Designing a minibinder against an aldehyde-activating protein

The target is an aldehyde-activating protein from a Pseudomonadota bacterium, possibly just one domain of it. Its site combines largely hydrophobic strand residues with methionine-rich loops, the C-terminal tail and a few charged side chains.

Target sequence: MSMSYQGGCACGAIRYEISAEPLASVDCYCRDCQKESGTGHESHMVFPHAAVKLIGRGKGWEMTADSGNKKTRFFCSTCGSPVYMTFGMMPDMFAIRAASLDDPSRYNPQVITYKKRAHAWAQLNPNVPAFDEMPLR

Starting binder, 93 residues long: GKEVERNLKYLARNEKFREAANELLPVLRALISGKIKELSPKEKFDILVSINEKIQRAKKKVTPGEKKDIKLLELIHVELFLEVMGPYMGMFN

This is the structural model for those sequences.
Amino acid sequence: MSMSYQGGCACGAIRYEISAEPLASVDCYCRDCQKESGTGHESHMVFPHAAVKLIGRGKGWEMTADSGNKKTRFFCSTCGSPVYMTFGMMPDMFAIRAASLDDPSRYNPQVITYKKRAHAWAQLNPNVPAFDEMPLR
Amino acid sequence: GKEVERNLKYLARNEKFREAANELLPVLRALISGKIKELSPKEKFDILVSINEKIQRAKKKVTPGEKKDIKLLELIHVELFLEVMGPYMGMFN
Repeated sequence: MSMSYQGGCACGAIRYEISAEPLASVDCYCRDCQKESGTGHESHMVFPHAAVKLIGRGKGWEMTADSGNKKTRFFCSTCGSPVYMTFGMMPDMFAIRAASLDDPSRYNPQVITYKKRAHAWAQLNPNVPAFDEMPLR
Repeated sequence: GKEVERNLKYLARNEKFREAANELLPVLRALISGKIKELSPKEKFDILVSINEKIQRAKKKVTPGEKKDIKLLELIHVELFLEVMGPYMGMFN
């Protein structure tokens, strides 16, 4: 029986429980992801929104991605932890930051995007398929 | 497109994974025919869920310790995800 994915912010004000396997697990090295995460990349897992039980609500910051899609990044208003993200054009999707998992060792990236934007101090796993920029399409 | 199709055809030659490969090949062919551009975001999401279910089912058939089969299934999974999400991948930047 598969175990749920559980996690939240540092202070516990935001908690989630997700009863599905991720649709995708992506390490992104674009500059927006670097600035948002506060380090060299962002690791995130994408899930069906219907599988998510969320306690507490983060404060959202909405932006328009290069695709024209509106995305909202949620962080805890008490401790500042970035936790999850939602998407205006695909409201059925819910993304978490892998670092917000109670057990981050369960995160296994499937793909690296924007590899060319990685800084010299980043150490990328050579066994993960990587793209220099956005994958085609 | 062409590489993921080759990977799926290769997967189909293995009896353990033939069902999954045969279920995913028509999905891939519909995606590369240009029909993905005509699908609503909800339809694309439903395709992603369906792909994930088929991949997860195939992973359960992998013999414990056979890392090559897991790597192939994960490669196919990500390639199909990218075929569906290509224009929307910018939602992560």

The binder meets this site with helix 3, helix 4 and the loop that follows. All structures and effects on binding here come from computation, with nothing measured. Each variant is built on the best design so far, which I call the baseline.

The first variant combines F45I and L48I in helix 3. F45 rests against target L23, P48, D92 and M93, while L48 only grazes L23 and M93. Predicted affinity falls sharply. The binder shifts, and I48 settles against target L23 and M93, but I45 keeps only D92 and M93. Losing the ring's reach is a plausible cause, though neither mutation is tested alone.

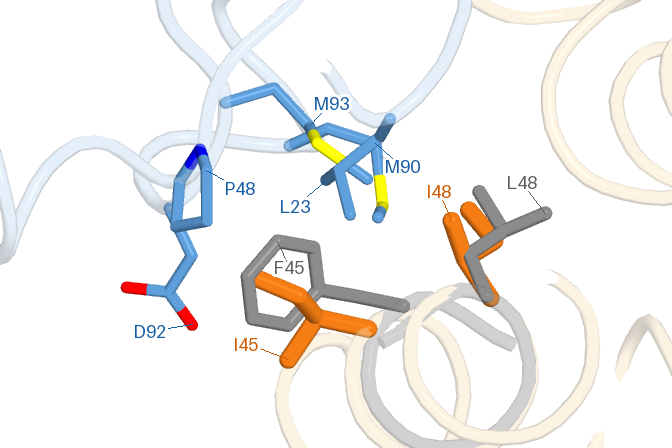
F45I and L48I near target L23, P48 and M93, with old side chains in gray, new ones in orange and target residues in blue. Here and below, any dashes link polar atoms that lie close in one sampled model; only those that persist from model to model count as bonds in the text.

Next come N52L in helix 3 and V78F in helix 4. N52 hydrogen-bonds to the backbone of target E21 and touches L23, and V78 contacts target Q110 and V111. The pair is predicted to impair binding. L52 retains only target L23, while F78 adds A24 and V26. The pose moves and binder H77 loses its hydrogen bonds, so the added bulk may come at the expense of polar contacts.

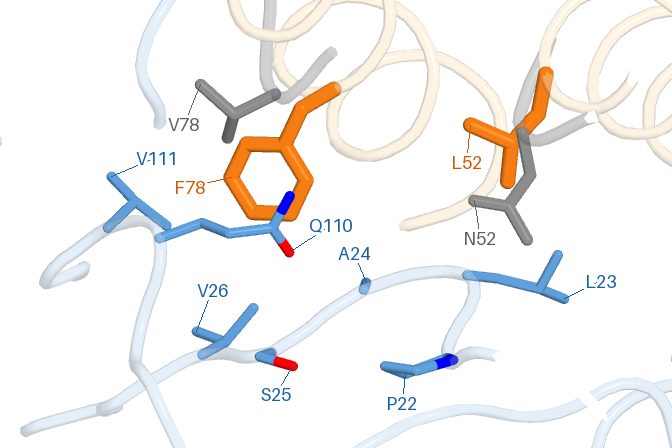
V78F and N52L with target L23, A24, V26, Q110 and V111.

E74A trims a helix 4 glutamate that just brushes target Q110. This is computed to be unfavorable. Alanine makes no consistent target contact, but so small a loss hardly explains the result.

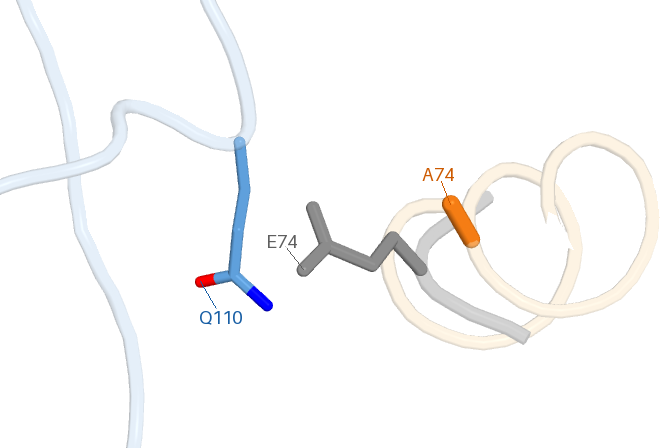
E74A beside target Q110.

Y88I replaces a helix 4 tyrosine lying against target M89. Predicted affinity falls. Isoleucine touches target S67 and M90 instead, and its branched shape may suit this methionine loop less than a flat ring does.

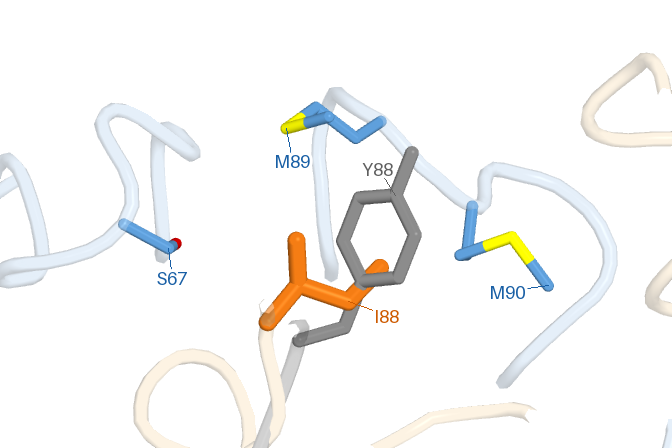
Y88I with target S67, M89 and M90.

K42L changes a helix 3 lysine in marginal contact with target D92. The mutation is predicted to improve binding and enters the baseline. Leucine itself only skims target M90 and D92, but the binder repositions: F45 gains target M90, V49 gains L23 and L75 gains P129, while H77 loses its hydrogen bonds and V78 leaves target V111. The benefit is probably indirect, through this new seating.

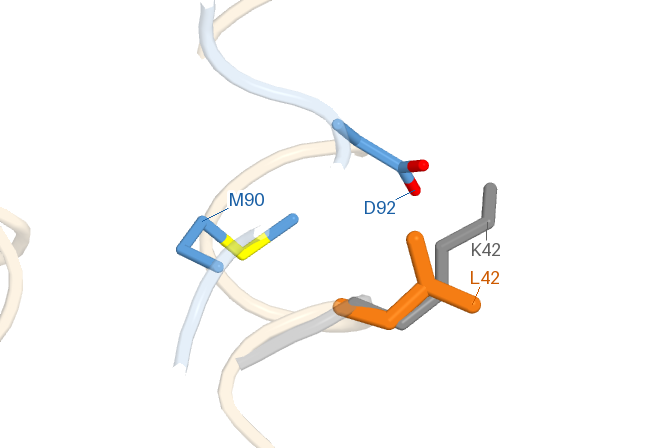
K42L near target M90 and D92.

F81M and G86L both fall in helix 4. F81 covers target L23, A24 and V46, and G86 has no lasting partner. Together they are predicted to be severely damaging. The binder can no longer be placed reliably, so there are no new contacts to read. Removing a ring from the hydrophobic strands could be responsible, as could crowding a spot that had no side chain.

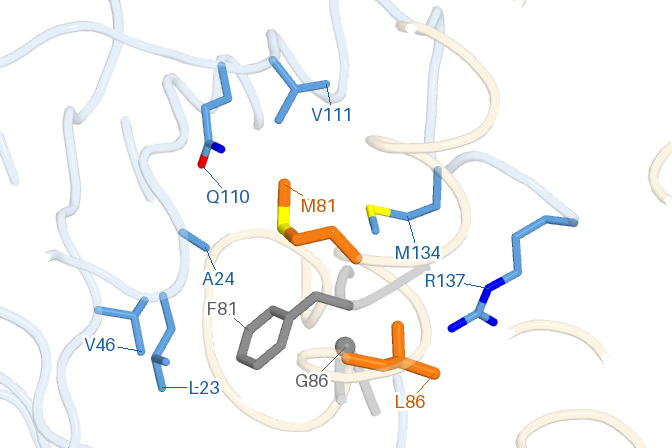
F81M and G86L with target L23, A24, V46, M134 and R137.

E74M returns to the glutamate at the fringe of target Q110. Predicted affinity drops steeply. Methionine makes the same faint contact, so the interface offers no explanation. Since alanine also loses ground, the glutamate may support the binder's own helix or charge balance.

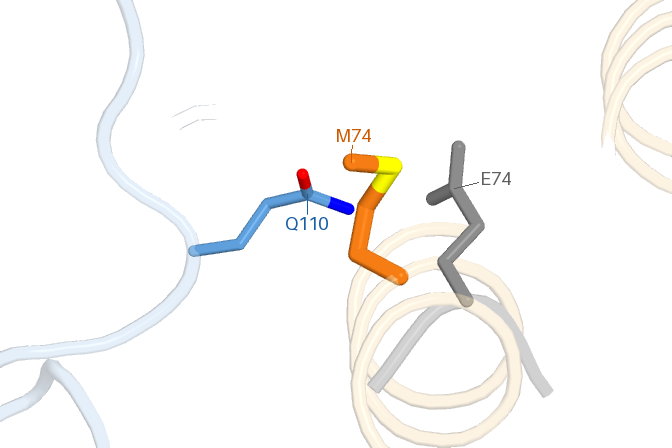
E74M beside target Q110.

Another variant pairs E74W, at that same position near target Q110, with Y88E, where the tyrosine now touches target M89 and M90. The combination is computed to be unfavorable. W74 makes fuller contact with Q110, but E88 keeps only M90, and binder F45 and N52 lose interactions too. A charge plausibly suits the methionines poorly, though either mutation could carry the cost.

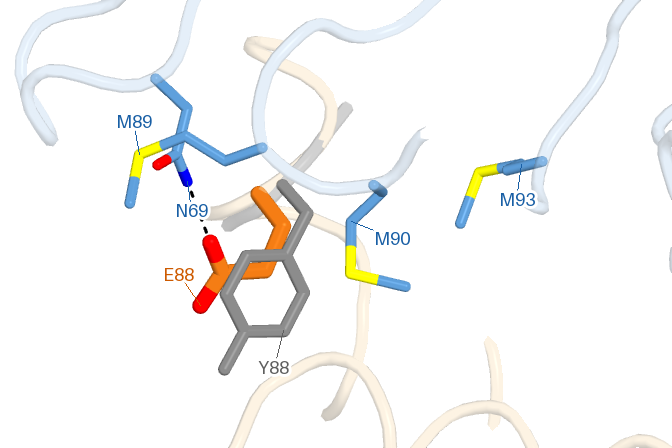
Y88E with target N69, M89, M90 and M93.

E83R in helix 4 comes with F92H in the binder's end loop. E83 lies along target P135, L136 and R137, forming a salt bridge with R137, and F92 contacts target M134. Predicted affinity rises, and both mutations are carried forward. R83 keeps P135 and L136 without the salt bridge, H92 lightly touches target Y114, and binder L80 picks up L136. A better fit along the target's tail may outweigh the losses, but the contacts do not settle it.

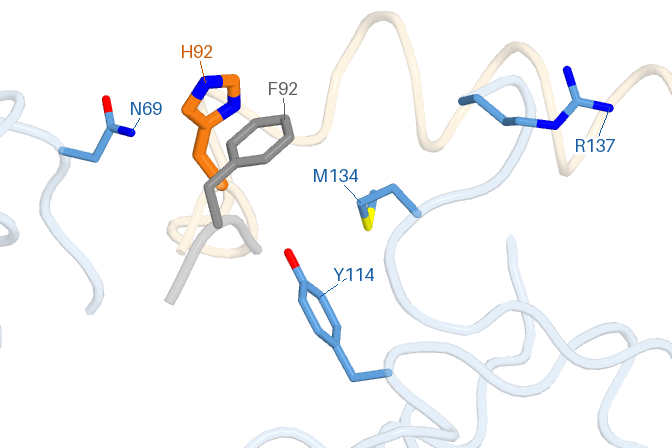
F92H near target N69, Y114, M134 and R137.

L42K, N52F and H77F are then made together. L42 skims target M90 and D92, N52 now hydrogen-bonds to the target's P22 backbone and touches L23, and H77 in helix 4 only grazes L23. The set is predicted to be advantageous and becomes the baseline. K42 forms a salt bridge with target D92, F52 spreads over E21, P22 and L23, and F77 also meets L23. Burying that leucine between rings seems the likeliest benefit, since lysine at 42 was earlier the less favored residue, but no mutation is isolated.

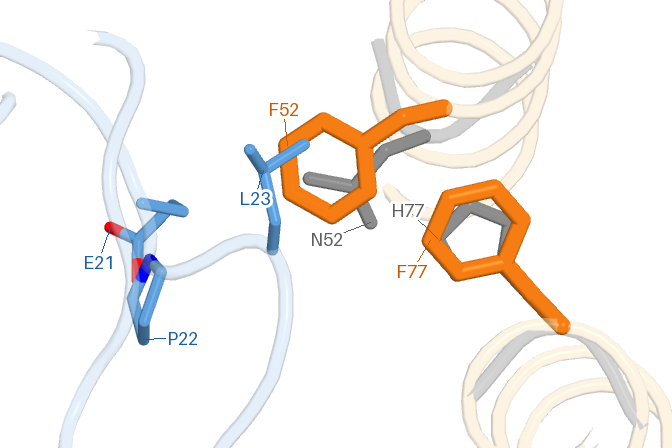
N52F and H77F around target E21, P22 and L23.

Q56L and E79L replace a helix 3 glutamine touching target E21 and a helix 4 glutamate touching target F131, P135 and L136. They are predicted to be tolerated, without gain, so the baseline stands. Both leucines keep those partners, and L79 gains target V111 as binder V78 loses it, perhaps an even trade.

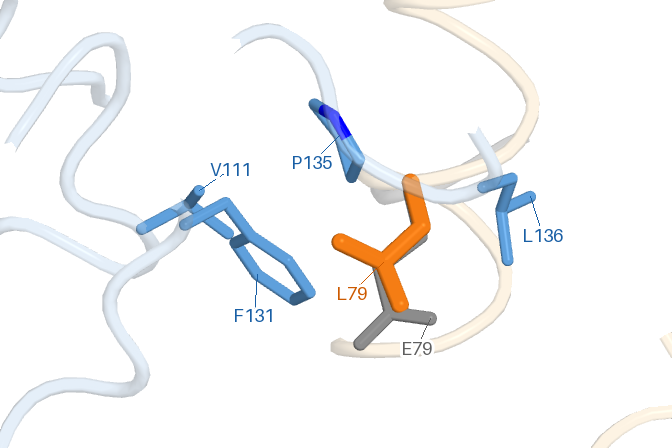
E79L with target V111, F131, P135 and L136.

F45I is now combined with E79P and H92Y. F45 spans target L23, P48, M90, D92 and M93, E79 lies on the target's tail, and the backbone of H92 hydrogen-bonds to target Y114. This variant is predicted to impair binding. I45 again loses L23 and P48, P79 adds target V111, and Y92 exchanges the hydrogen bond for contact with target M134. Shorter reach at 45 and a proline within a helix are both reasonable suspects.

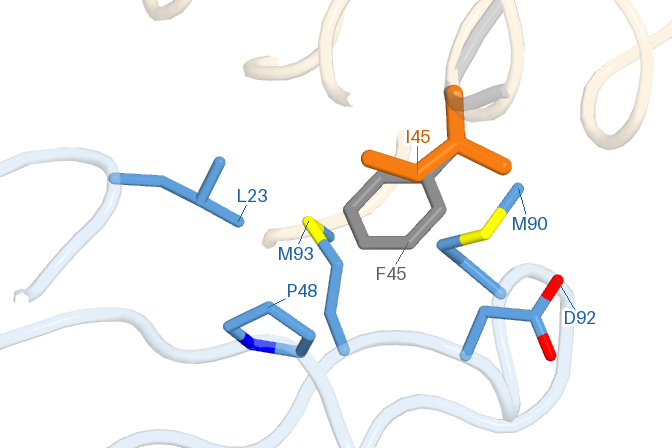
F45I with target L23, P48, M90, D92 and M93.

F52L, E79G and L82M alter the ring over target E21, P22 and L23, the glutamate on the target's tail, and a helix 4 leucine against target V26 and P135. Predicted affinity falls. M82 adds target M134, but L52 holds only L23, and G79 nearly loses touch with the tail. Reduced coverage probably matters, and glycine may also loosen the helix.

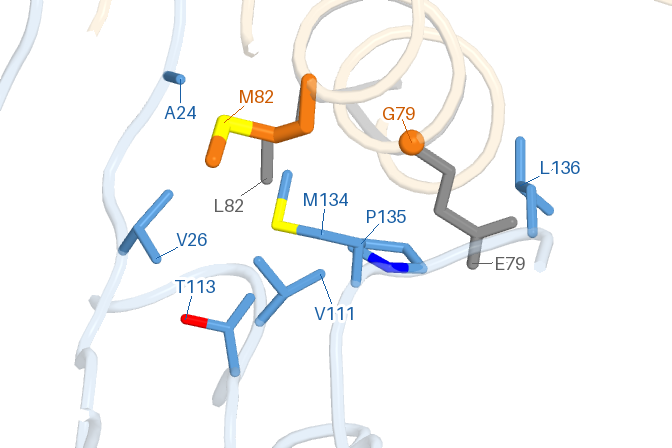
L82M and E79G near target V26, M134, P135 and L136.

R83A removes an arginine that hydrogen-bonds to the backbone of target L136 while sitting near the positive R137. Predicted affinity is essentially unchanged, and the baseline keeps arginine. Alanine still contacts L136, as binder L31 now does. Relief of charge repulsion may offset the lost bond.

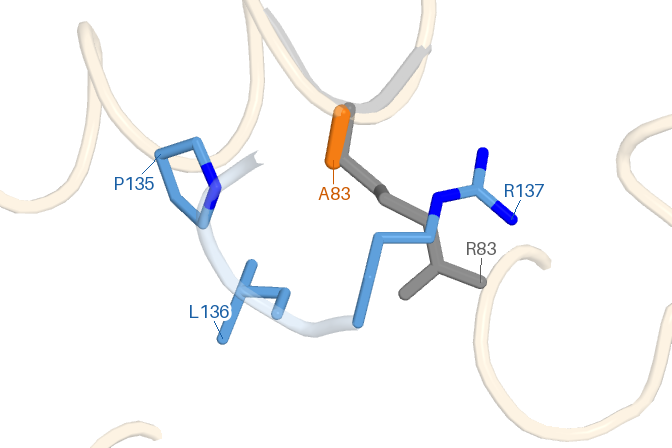
R83A beside target P135, L136 and R137.

L80V, R83M and H92L change two helix 4 residues engaging target L136 and the loop residue bonded to target Y114. The trio is computed to be neutral and is not kept. V80 draws back from L136, M83 lies along target M134, P135 and L136, and L92 adds M134 while preserving the backbone bond. Gains and losses seem to cancel, and that bond evidently does not require histidine.

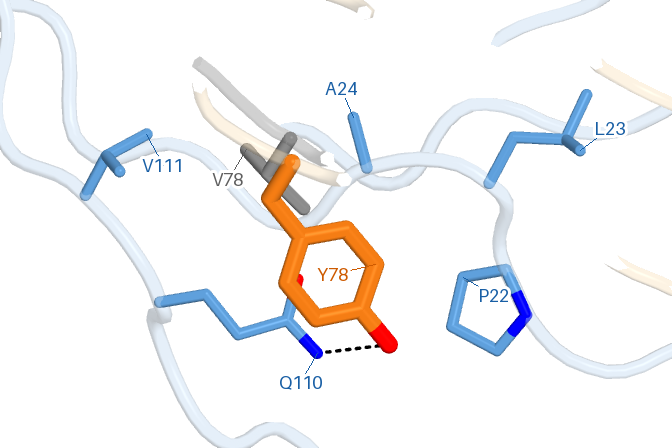
R83M and L80V with target M134, P135, L136 and R137.

V78Y and M91V replace a valine against target A24, Q110 and V111 and a loop methionine on target M134. The pair is predicted to be damaging. Y78 hydrogen-bonds to Q110 and reaches target L23 but leaves A24 and V111, while V91 makes only glancing contacts elsewhere. Binder E79 and L80 also lose target L136. As with phenylalanine, a ring at 78 may disturb the seating of helix 4, though the loss at 91 could matter as much.

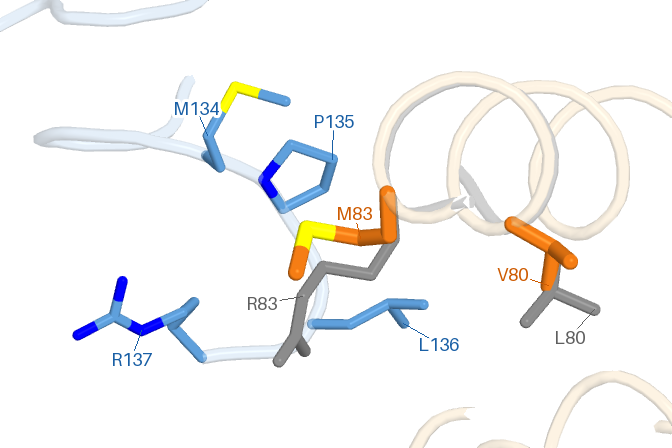
V78Y among target L23, A24, Q110 and V111.

V78L and L82E change that same valine and the leucine contacting target V26 and P135. Predicted affinity falls a long way. L78 keeps the valine's partners, whereas E82 loses both of the leucine's and touches only target M134, and other contacts with the tail disappear. Placing a carboxylate in a hydrophobic patch is the likelier cause, although it is not tested separately.

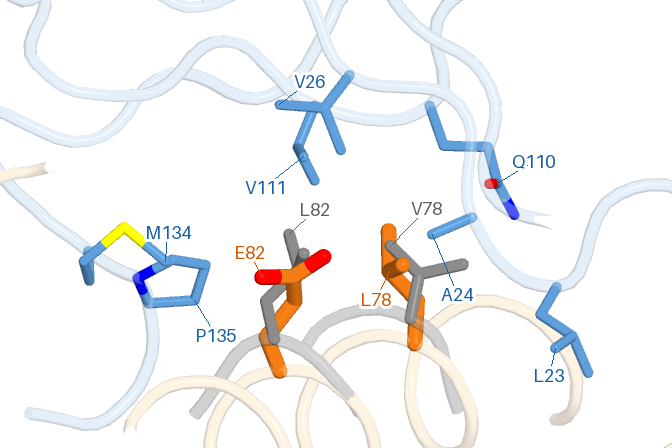
V78L and L82E with target A24, V26, Q110, V111, M134 and P135.

The best design overall is the baseline reached with L42K, N52F and H77F. Because position 42 returns to lysine, it differs from the start by N52F, H77F, E83R and F92H. Its predicted binding is far better than the start's, and its interface is modelled with confidence.

Final sequence: GKEVERNLKYLARNEKFREAANELLPVLRALISGKIKELSPKEKFDILVSIFEKIQRAKKKVTPGEKKDIKLLELIFVELFLRVMGPYMGMHN

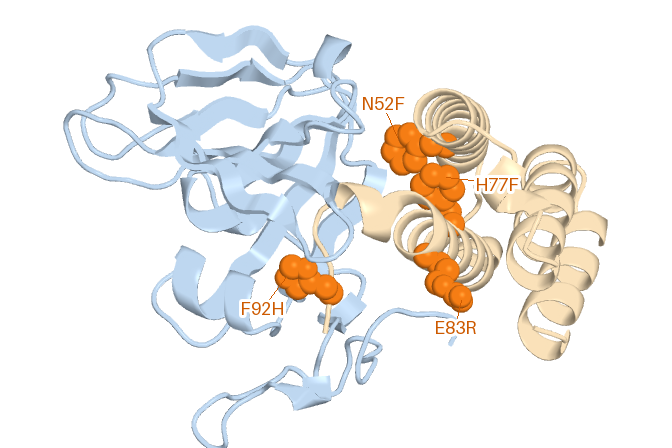
The whole final complex, with the target in pale blue, the binder in pale orange and side chains that differ from the start as orange spheres.

The predictions favor aromatic coverage around target L23, supplied by phenylalanines at binder positions 45, 52, 77 and 81. Beside it they favor compact valine at 78 against target A24, Q110 and V111, leucine at 82 against target V26 and P135, and tyrosine at 88 on target M89. Binder M85 and M89 add hydrophobic contact around target M93, and binder K42 can pair with target D92. Glutamate is preferred at 74, for reasons the contacts leave open.

Binder positions 56, 79, 80, 83 and 92 look more permissive, accepting suitable aliphatic residues with little predicted change. With the caution that most mutations were made in groups, the predictions argue against shrinking the rings at 45, 52, 81 or 88, adding bulk at 78 or 86, putting proline or glycine at 79, and placing a negative charge at 82.